# Changing a minibinder against an archaeal TrmB family regulator

The target is a TrmB family transcriptional regulator from Archaea, possibly a single domain of the full protein.

Target sequence: MKQDSMECPTEIKELLKVLYNLSTSETEVMYYLCEKEARASEIAEDLNKDRSTVQRYLSKLRATGLVERESIVEEGRKGRHYVYSVSDKEEMKEKVRKRMKEWEEEKLSVLDKI

The starting design is a helical minibinder of 78 residues: SLEELEELAYQFYDFLREQFGNITREEFEDYFYEFFDDYYDIGYELMERFKDFLYESRYLSRDEYRREVRRFLRRASQ

Predicted starting complex, target first:
């Protein structure tokens, strides 16, 4: 198996799962988007998941602020088609750093109650 | 395939009922385009008719919806 695959390491999955209360599958969708922007239909096909499932994951990921979508219009198609991507890499890192500080403050507060 | 398109229409119905009490035409179309985006290659006019049909059918009971979707797709496959 390729060791240099585009998948993210387990430590990142564990971190995001803790910080944002994400499932493994939700985190895997985010990692997919770290490597390429994509439509929901492409994500569903590549990860072998139902579109309704992927849409729910994308909704949650967008709520975290880590995943964005852009509306596009393609010639010969009407309406909006959405392409999903992660935030700019440095912006994403800054969001995660901020969330880590918030998470730490929350947990230290819990410890103070002992 | 038409079987896959039928199944996708069922997922779409369930998704909309889970997410919305009332949906605007614009919201409906945005989700339709996203759910069915890779099916427009089979025929633009057919998919636009399907979109309008699913919108008109959005408040049918689940059993009625399934029957009407199957009827629509059978006619389109002729």
């Amino acid at each position: 198996m390729k060791q240099d695959s585009m998948e993210c390491p387990t430590e990142i999955k564990e971190l995001l799962k803790v910080l944002y209360n994400l499932s493994t599958s939700e985190t895997e969708v985010m990692y997919y988007l770290c490597e390429k922007e994509a439509r929901a239909s492409e994500i569903a096909e590549d990860l072998n998941k139902d579109r309704s499932t992927v849409q729910r994951y994308l909704s949650k990921l967008r709520a975290t602020g880590l995943v964005e979508r852009e509306s596009i219009v393609e010639e010969g198609r009407k309406g909006r088609h959405y392409v999903y991507s992660v935030s700019d890499k440095e912006e994403m890192k800054e969001k995660v750093r901020k969330r880590m500080k918030e998470w730490e403050e929350e947990k230290l507060s819990v410890l103070d109650k002992i | 395939s038409l079987e896959e398109l039928e199944e996708l229409a069922y997922q779409f119905y369930d998704f909309l009922r889970e997410q919305f009490g009332n949906i605007t035409r614009e919201e409906f179309e945005d989700y339709f385009y996203e759910f069915f985006d890779d099916y427009y290659d089979i025929g633009y006019e057919l998919m636009e008719r399907f979109k309008d049909f699913l919108y008109e059918s959005r408040y049918l009971s689940r059993d009625e919806y399934r029957r009407e979707v199957r009827r629509f797709l059978r006619r389109a496959s002729q």

The target site is rich in arginine. It includes a helical stretch bearing Arg51, Ser52, Gln55 and Arg56, strands bearing Arg69, Tyr82 and Tyr84, and a loop running from Arg77 to Arg80. All structures and binding effects here come from computation, and none is an experimental finding.

Each trial alters the running best, which at first is the starting design. Changes always refer to binder residues.

## Gln11Glu

Where does the Gln11Glu variant land relative to the starting design? Above it, in predicted binding.

In the binder's first helix, Gln11 rests against target Asp50. Glutamate keeps that contact and adds hydrogen bonds to the target's Ser52 and to the backbone of Arg51 and Ser52, while binder Phe15 gains contact with Ser52. A carboxylate is a good acceptor for backbone amides and hydroxyls, which probably outweighs the like charge of Asp50. This variant becomes the running best.

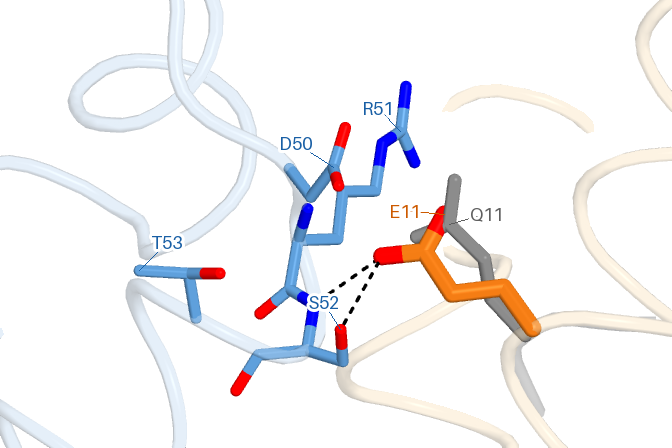
Gln11Glu beside target Asp50, Arg51 and Ser52, with the old side chain gray, the new one orange and target residues blue. Each close-up shows one of several predicted models, with close polar atoms joined by dashes; the discussion ignores those that don't recur across predictions.

## Glu34Gln+Asp37Asn

Does the Glu34Gln+Asp37Asn variant hold the target more tightly? Seemingly not; its predicted grip loosens greatly.

Both positions lie in the second helix. Glu34 hydrogen-bonds to target Gln55 and Tyr84, while Asp37 forms a salt bridge with target Arg39 and a hydrogen bond to Ser41. The amides keep roughly the same shapes, yet no reliable bound arrangement emerges. This suggests that charge matters at one position or both.

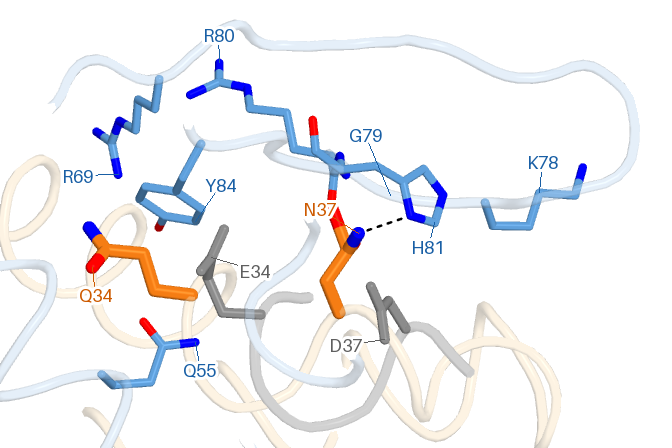
Glu34Gln+Asp37Asn near target Gln55, Arg69, Arg80 and Tyr84.

## Leu8Ile+Glu11Lys

Could you order Leu8Ile+Glu11Lys without worrying about losing binding? No, binding is expected to drop sharply.

Leu8, in the first helix, leans on target Arg51, and isoleucine moves its branch closer to the backbone. Lysine cannot accept the hydrogen bonds that Glu11 does, and it brings positive charge toward Arg51. Either change could explain why the variant has no clear placement.

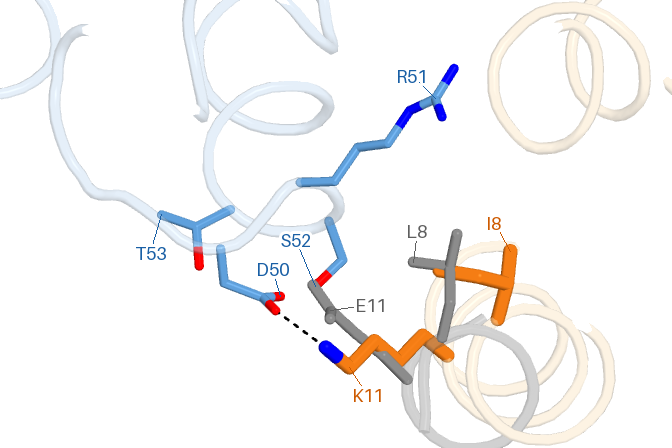
Leu8Ile+Glu11Lys beside target Asp50, Arg51 and Ser52.

## Ile23Ala

How does Ile23Ala compare with the running best? Its predicted binding is weaker.

Ile23 sits in a binder loop with no lasting target contact, so the contacts do not explain why docking becomes uncertain. Perhaps its bulk helps hold the binder's own helices in place.

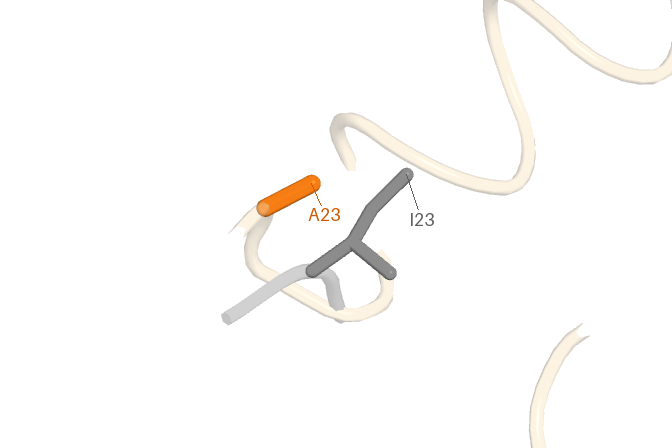
Ile23Ala, with no target residue near enough to draw.

## Phe15Asp+Asp38Trp

Does Phe15Asp+Asp38Trp tighten the hold? Apparently not; the modelled hold is much weaker.

Phe15, in the first helix, lies across target Ser52, Gln55 and Arg56. Asp38, in the second, pairs with target Arg51. The variant gives up both a broad packing surface and a salt bridge, and it finds no dependable position. The two losses cannot be weighed separately.

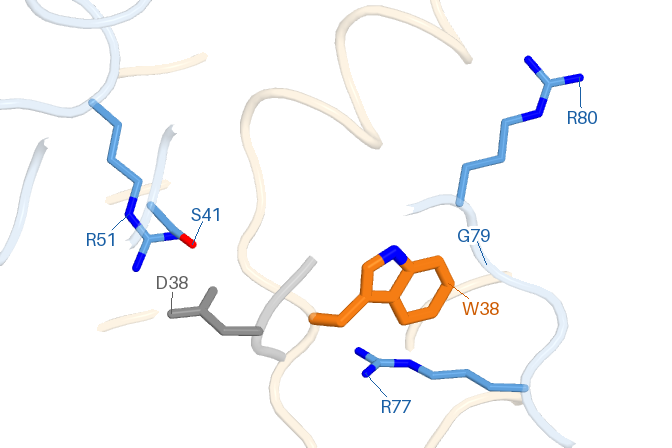
Asp38Trp laid onto the earlier design's pose, near target Ser41, Arg51 and Arg77.

## Tyr39Phe

Is Tyr39Phe safe to order? No, predicted binding falls.

Tyr39, in the second helix, only grazes target Arg51. Phenylalanine removes just the hydroxyl, yet the complex becomes poorly defined. So faint a contact does not explain the loss.

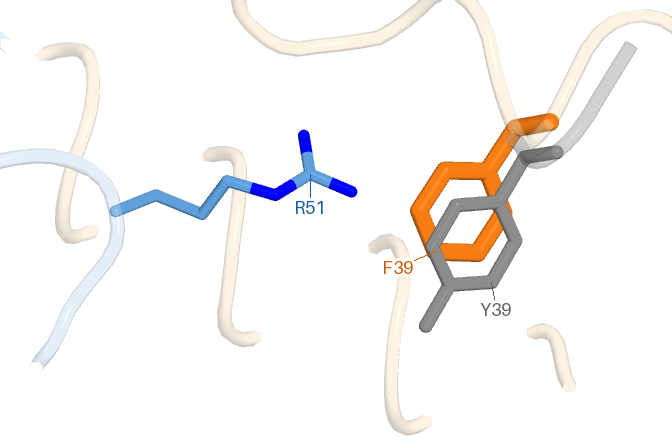
Tyr39Phe beside target Arg51.

## Glu18Arg+Thr24Ser

Where does Glu18Arg+Thr24Ser land? Below the running best, the prediction says.

Glu18, in the first helix, forms a salt bridge with target Arg56, and arginine replaces that attraction with neighboring positive charges. Loop position 24 stays clear of the target with either side chain. Binder Tyr44 gains contact with target Gly79, but the variant still loses, most plausibly through the charge reversal.

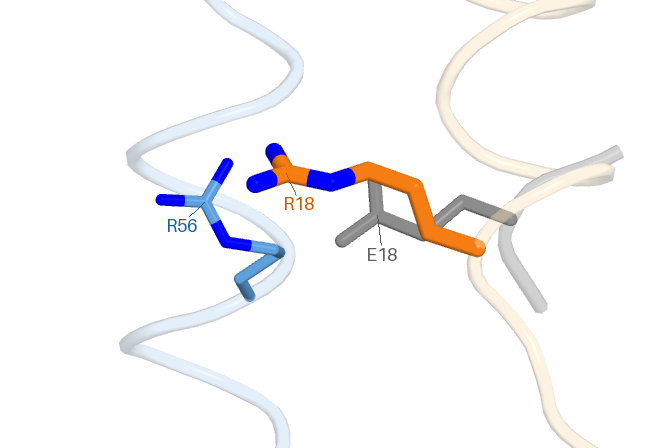
Glu18Arg beside target Arg56.

## Glu34Ala

Does Glu34Ala grip more firmly? Seemingly not; its computed grip is far looser.

Besides hydrogen-bonding to target Gln55 and Tyr84, Glu34 nestles against both of them and Tyr82. Alanine has neither the reach nor the polar tip to do this, and the binder no longer docks reliably. Because the change stands alone, it points to Glu34 as an anchor.

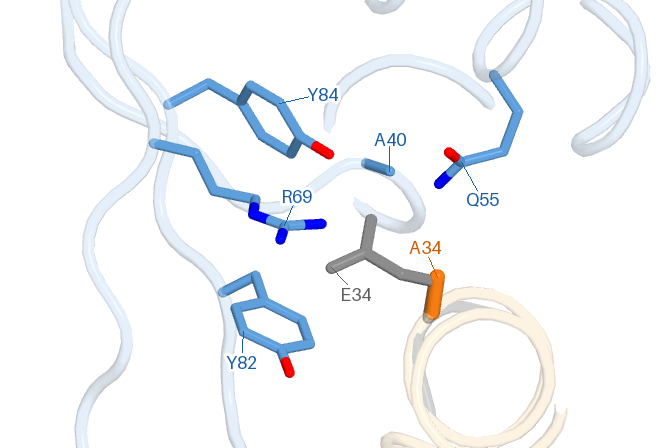
Glu34Ala laid onto the earlier design's pose, near target Gln55, Tyr82 and Tyr84.

## Glu26Lys

Could you order Glu26Lys and expect to keep binding? No, a steep fall is predicted.

Glu26, in the second helix, pairs with target Arg80 in the starting design but has no persistent partner in the running best. Direct contacts therefore do not explain why lysine leaves the placement uncertain. Added positive charge may be unwelcome near so many target arginines.

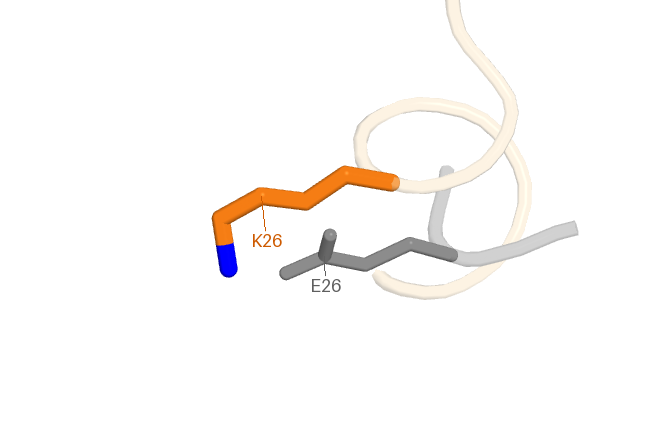
Glu26Lys, with no target residue within drawing range.

## Glu34Ile+Phe35Trp

How does Glu34Ile+Phe35Trp stand against the running best? Far below it, by prediction.

Isoleucine cannot make Glu34's hydrogen bonds. Next door, Phe35 fits against target Arg51, Ser52 and Gln55, where tryptophan may be too large. No convincing complex results, but since losing Glu34 is costly by itself, this says little about tryptophan.

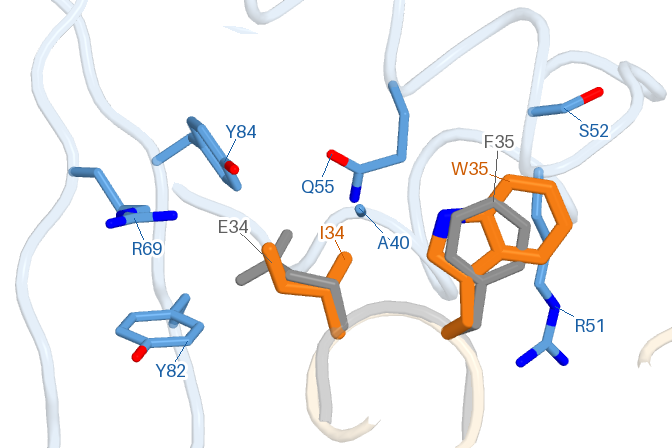
Glu34Ile+Phe35Trp laid onto the earlier design's pose, near target Arg51, Gln55 and Tyr84.

## Glu11Thr+Tyr44Glu

Does Glu11Thr+Tyr44Glu hold on more tightly? Seemingly not; its predicted grip stays similar.

Threonine loses Glu11's hydrogen bonds and only brushes target Ser52 and Arg56. In the third helix, Tyr44's light touch on target Lys78 and Gly79 gives way to a glutamate that rests on Lys78 and hydrogen-bonds to its backbone.

The binder also shifts. Its Glu18 loses target Arg56, its Glu34 pairs with Arg62, its Leu8 meets Ser52, and its Phe15 moves from Ser52 and Gln55 to Ser59. Gains and losses appear to cancel, and the running best stays.

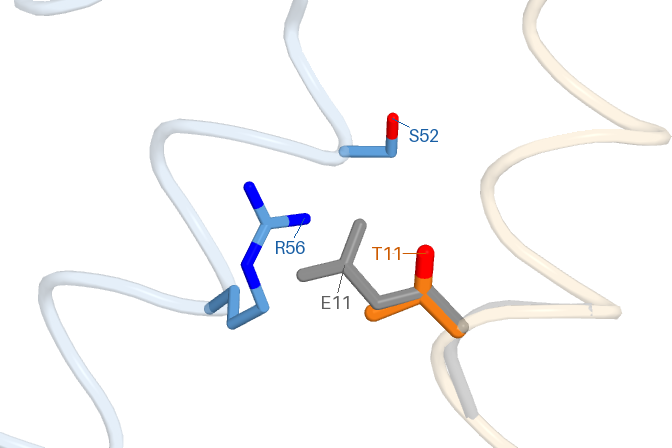
Glu11Thr near target Ser52 and Arg56, with the old binder laid onto the new pose.

## Glu34Pro+Tyr40Phe

Can Glu34Pro+Tyr40Phe be ordered without risking binding? No, binding is predicted to drop.

The binder adopts a different pose. Pro34 touches target Arg80 and Tyr82 but lacks glutamate's hydrogen bonds, and proline can distort a helix. Position 40, in the same helix, trades a faint contact with target Arg77 for one with Ser59. The new arrangement seems a poorer substitute.

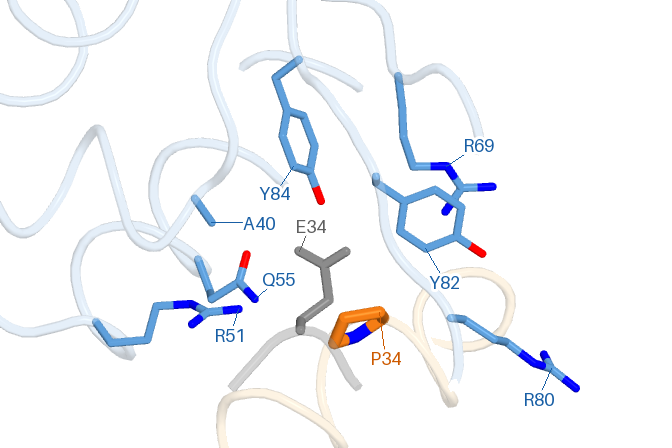
Glu34Pro among target Gln55, Arg80, Tyr82 and Tyr84.

## Phe15Gln+Asp38Leu

Where does Phe15Gln+Asp38Leu fall relative to the running best? Far beneath it in computed binding.

Glutamine offers no flat ring to lay over target Ser52, Gln55 and Arg56, and leucine cannot form Asp38's salt bridge with target Arg51. The binder fails to settle, and again either change could be responsible.

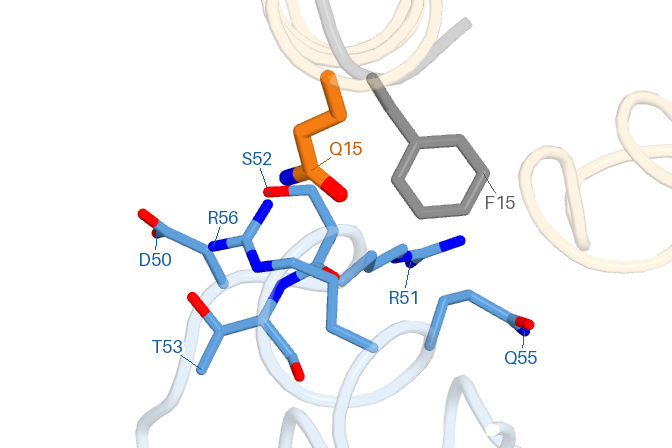
Phe15Gln laid onto the earlier design's pose, near target Ser52, Gln55 and Arg56.

## Phe15Ile

Does Phe15Ile strengthen the grip? Apparently not; the modelled grip weakens greatly.

Isoleucine is hydrophobic too, but it is shorter and branched, and no dependable complex forms. With Asp38 untouched, this trial isolates position 15. The patch around target Ser52, Gln55 and Arg56 seems to need the ring's reach and shape.

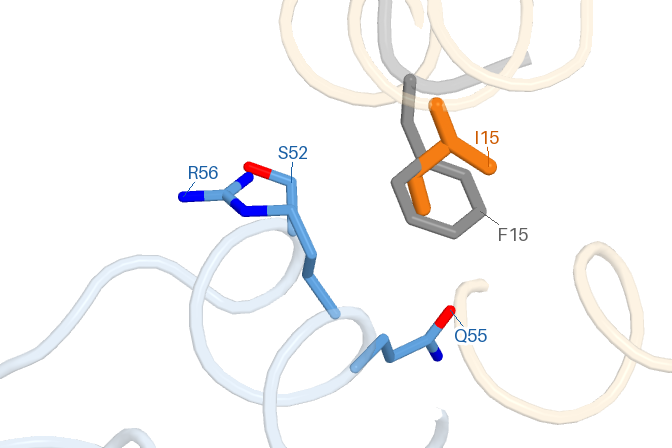
Phe15Ile against target Ser52, Gln55 and Arg56.

## Glu11Asp+Tyr44Trp

Is Glu11Asp+Tyr44Trp a safe order? No, predicted binding drops steeply.

Aspartate keeps the charge but is one carbon shorter, so it may miss the backbone of target Arg51 and Ser52 while still facing Asp50. Tryptophan adds bulk where Tyr44 skims target Lys78 and Gly79. Docking becomes unreliable, and neither change can be singled out.

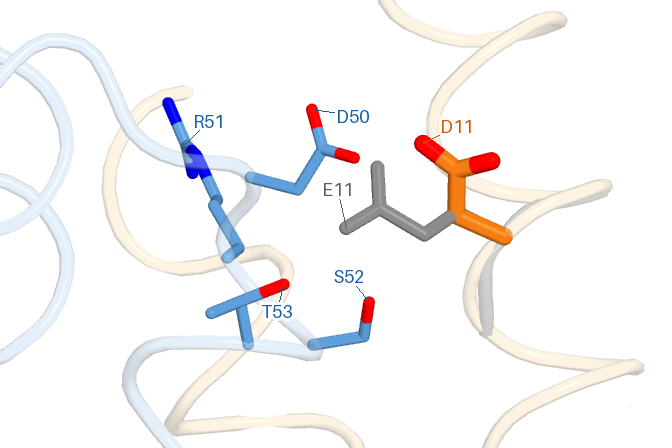
Glu11Asp laid onto the earlier design's pose, near target Asp50, Arg51 and Ser52.

## Tyr31Phe

Where does Tyr31Phe land? Far below the running best in predicted binding.

Tyr31, in the second helix, makes only glancing contact with target Gln55 and Ser59, yet without its hydroxyl the binder has no clear placement. The hydroxyl may suit these polar neighbors, but the contacts do not account for so large an effect.

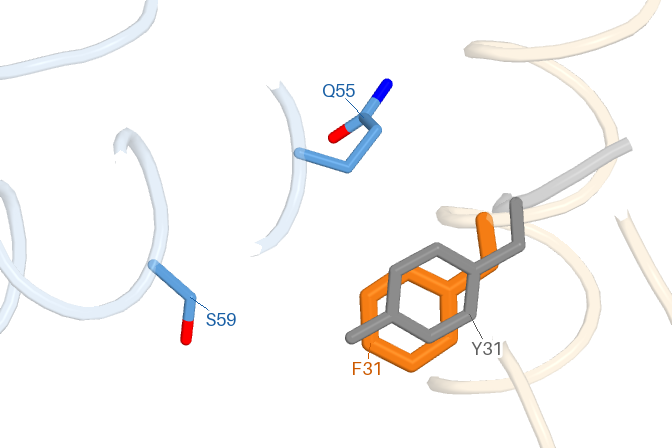
Tyr31Phe near target Gln55 and Ser59.

## Asp37Ser+Tyr40Asp

Does Asp37Ser+Tyr40Asp cling more tightly? Seemingly not; its predicted hold is far weaker.

Serine cannot keep Asp37's salt bridge with target Arg39. Aspartate at position 40 replaces a ring that just reaches target Arg77. Net charge is unchanged, yet no reliable complex appears, so the placement of the acid may matter, or the ring may support the fold.

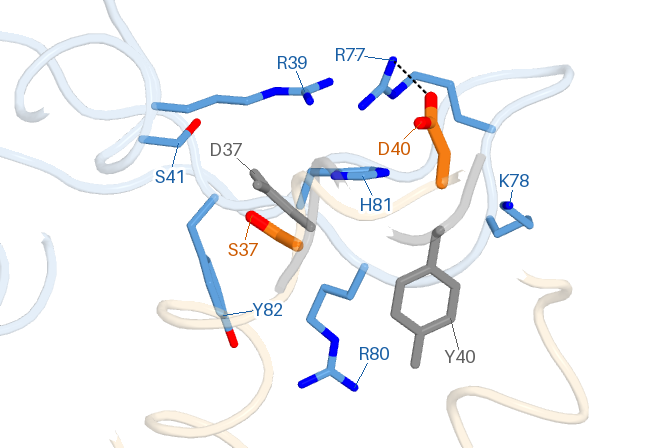
Asp37Ser+Tyr40Asp near target Arg39, Ser41 and Arg77.

## Gln19Glu+Tyr33Ile

Could you order Gln19Glu+Tyr33Ile without worrying about losing binding? Yes, binding is predicted to improve greatly.

In the first helix, Gln19 hardly reaches target Arg56, whereas glutamate forms a salt bridge with it alongside Glu18. In the second, Tyr33 rests on target Arg80, while isoleucine contacts both Arg80 and Tyr82. Binder Asp37 also gains contact with target His81. Charge pairing and closer packing may both help, though neither change is tested alone. Both are carried forward.

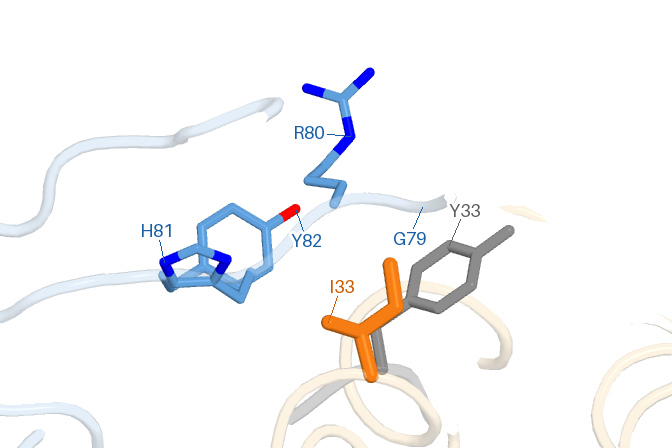
Tyr33Ile beside target Arg80, His81 and Tyr82.

## What this target wants from a binder

The best design overall is Gln11Glu+Gln19Glu+Tyr33Ile, with far better predicted binding than the start and a confidently modelled interface.

Final sequence: SLEELEELAYEFYDFLREEFGNITREEFEDYFIEFFDDYYDIGYELMERFKDFLYESRYLSRDEYRREVRRFLRRASQ

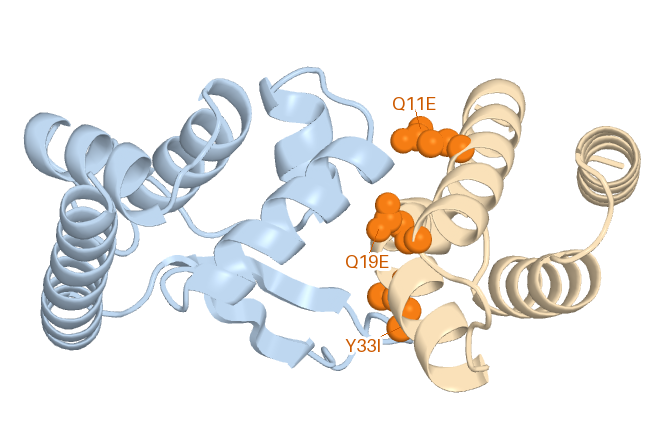
The whole final complex, with the target pale blue, the binder pale orange and side chains that differ from the start as orange spheres.

The predictions favor acids placed where they can reach specific partners. On the binder's first helix, Glu11 hydrogen-bonds to target Ser52 and the nearby backbone, while Glu18 and Glu19 pair with Arg56. On the second, Glu34 bonds to target Gln55 and Tyr84 and joins binder Asp30 in pairing with Arg69. Binder Asp37 and Asp38 pair with target Arg39 and Arg51, respectively.

Among these acids, the predictions favor well-fitted nonpolar side chains: an aromatic ring at position 15, with Leu8, Ile33 and Phe35 packing against the target's helix, loop and strand. Single changes give the clearest support for Phe15 and Glu34, and for glutamate over glutamine at position 11.

They disfavor replacing the binder's acids with lysine or arginine, or removing the carboxylates that face the site, although several of those changes come only in pairs. They also favor keeping Ile23, Glu26, Tyr31 and Tyr39, which shows that a residue with little target contact is not necessarily free to change.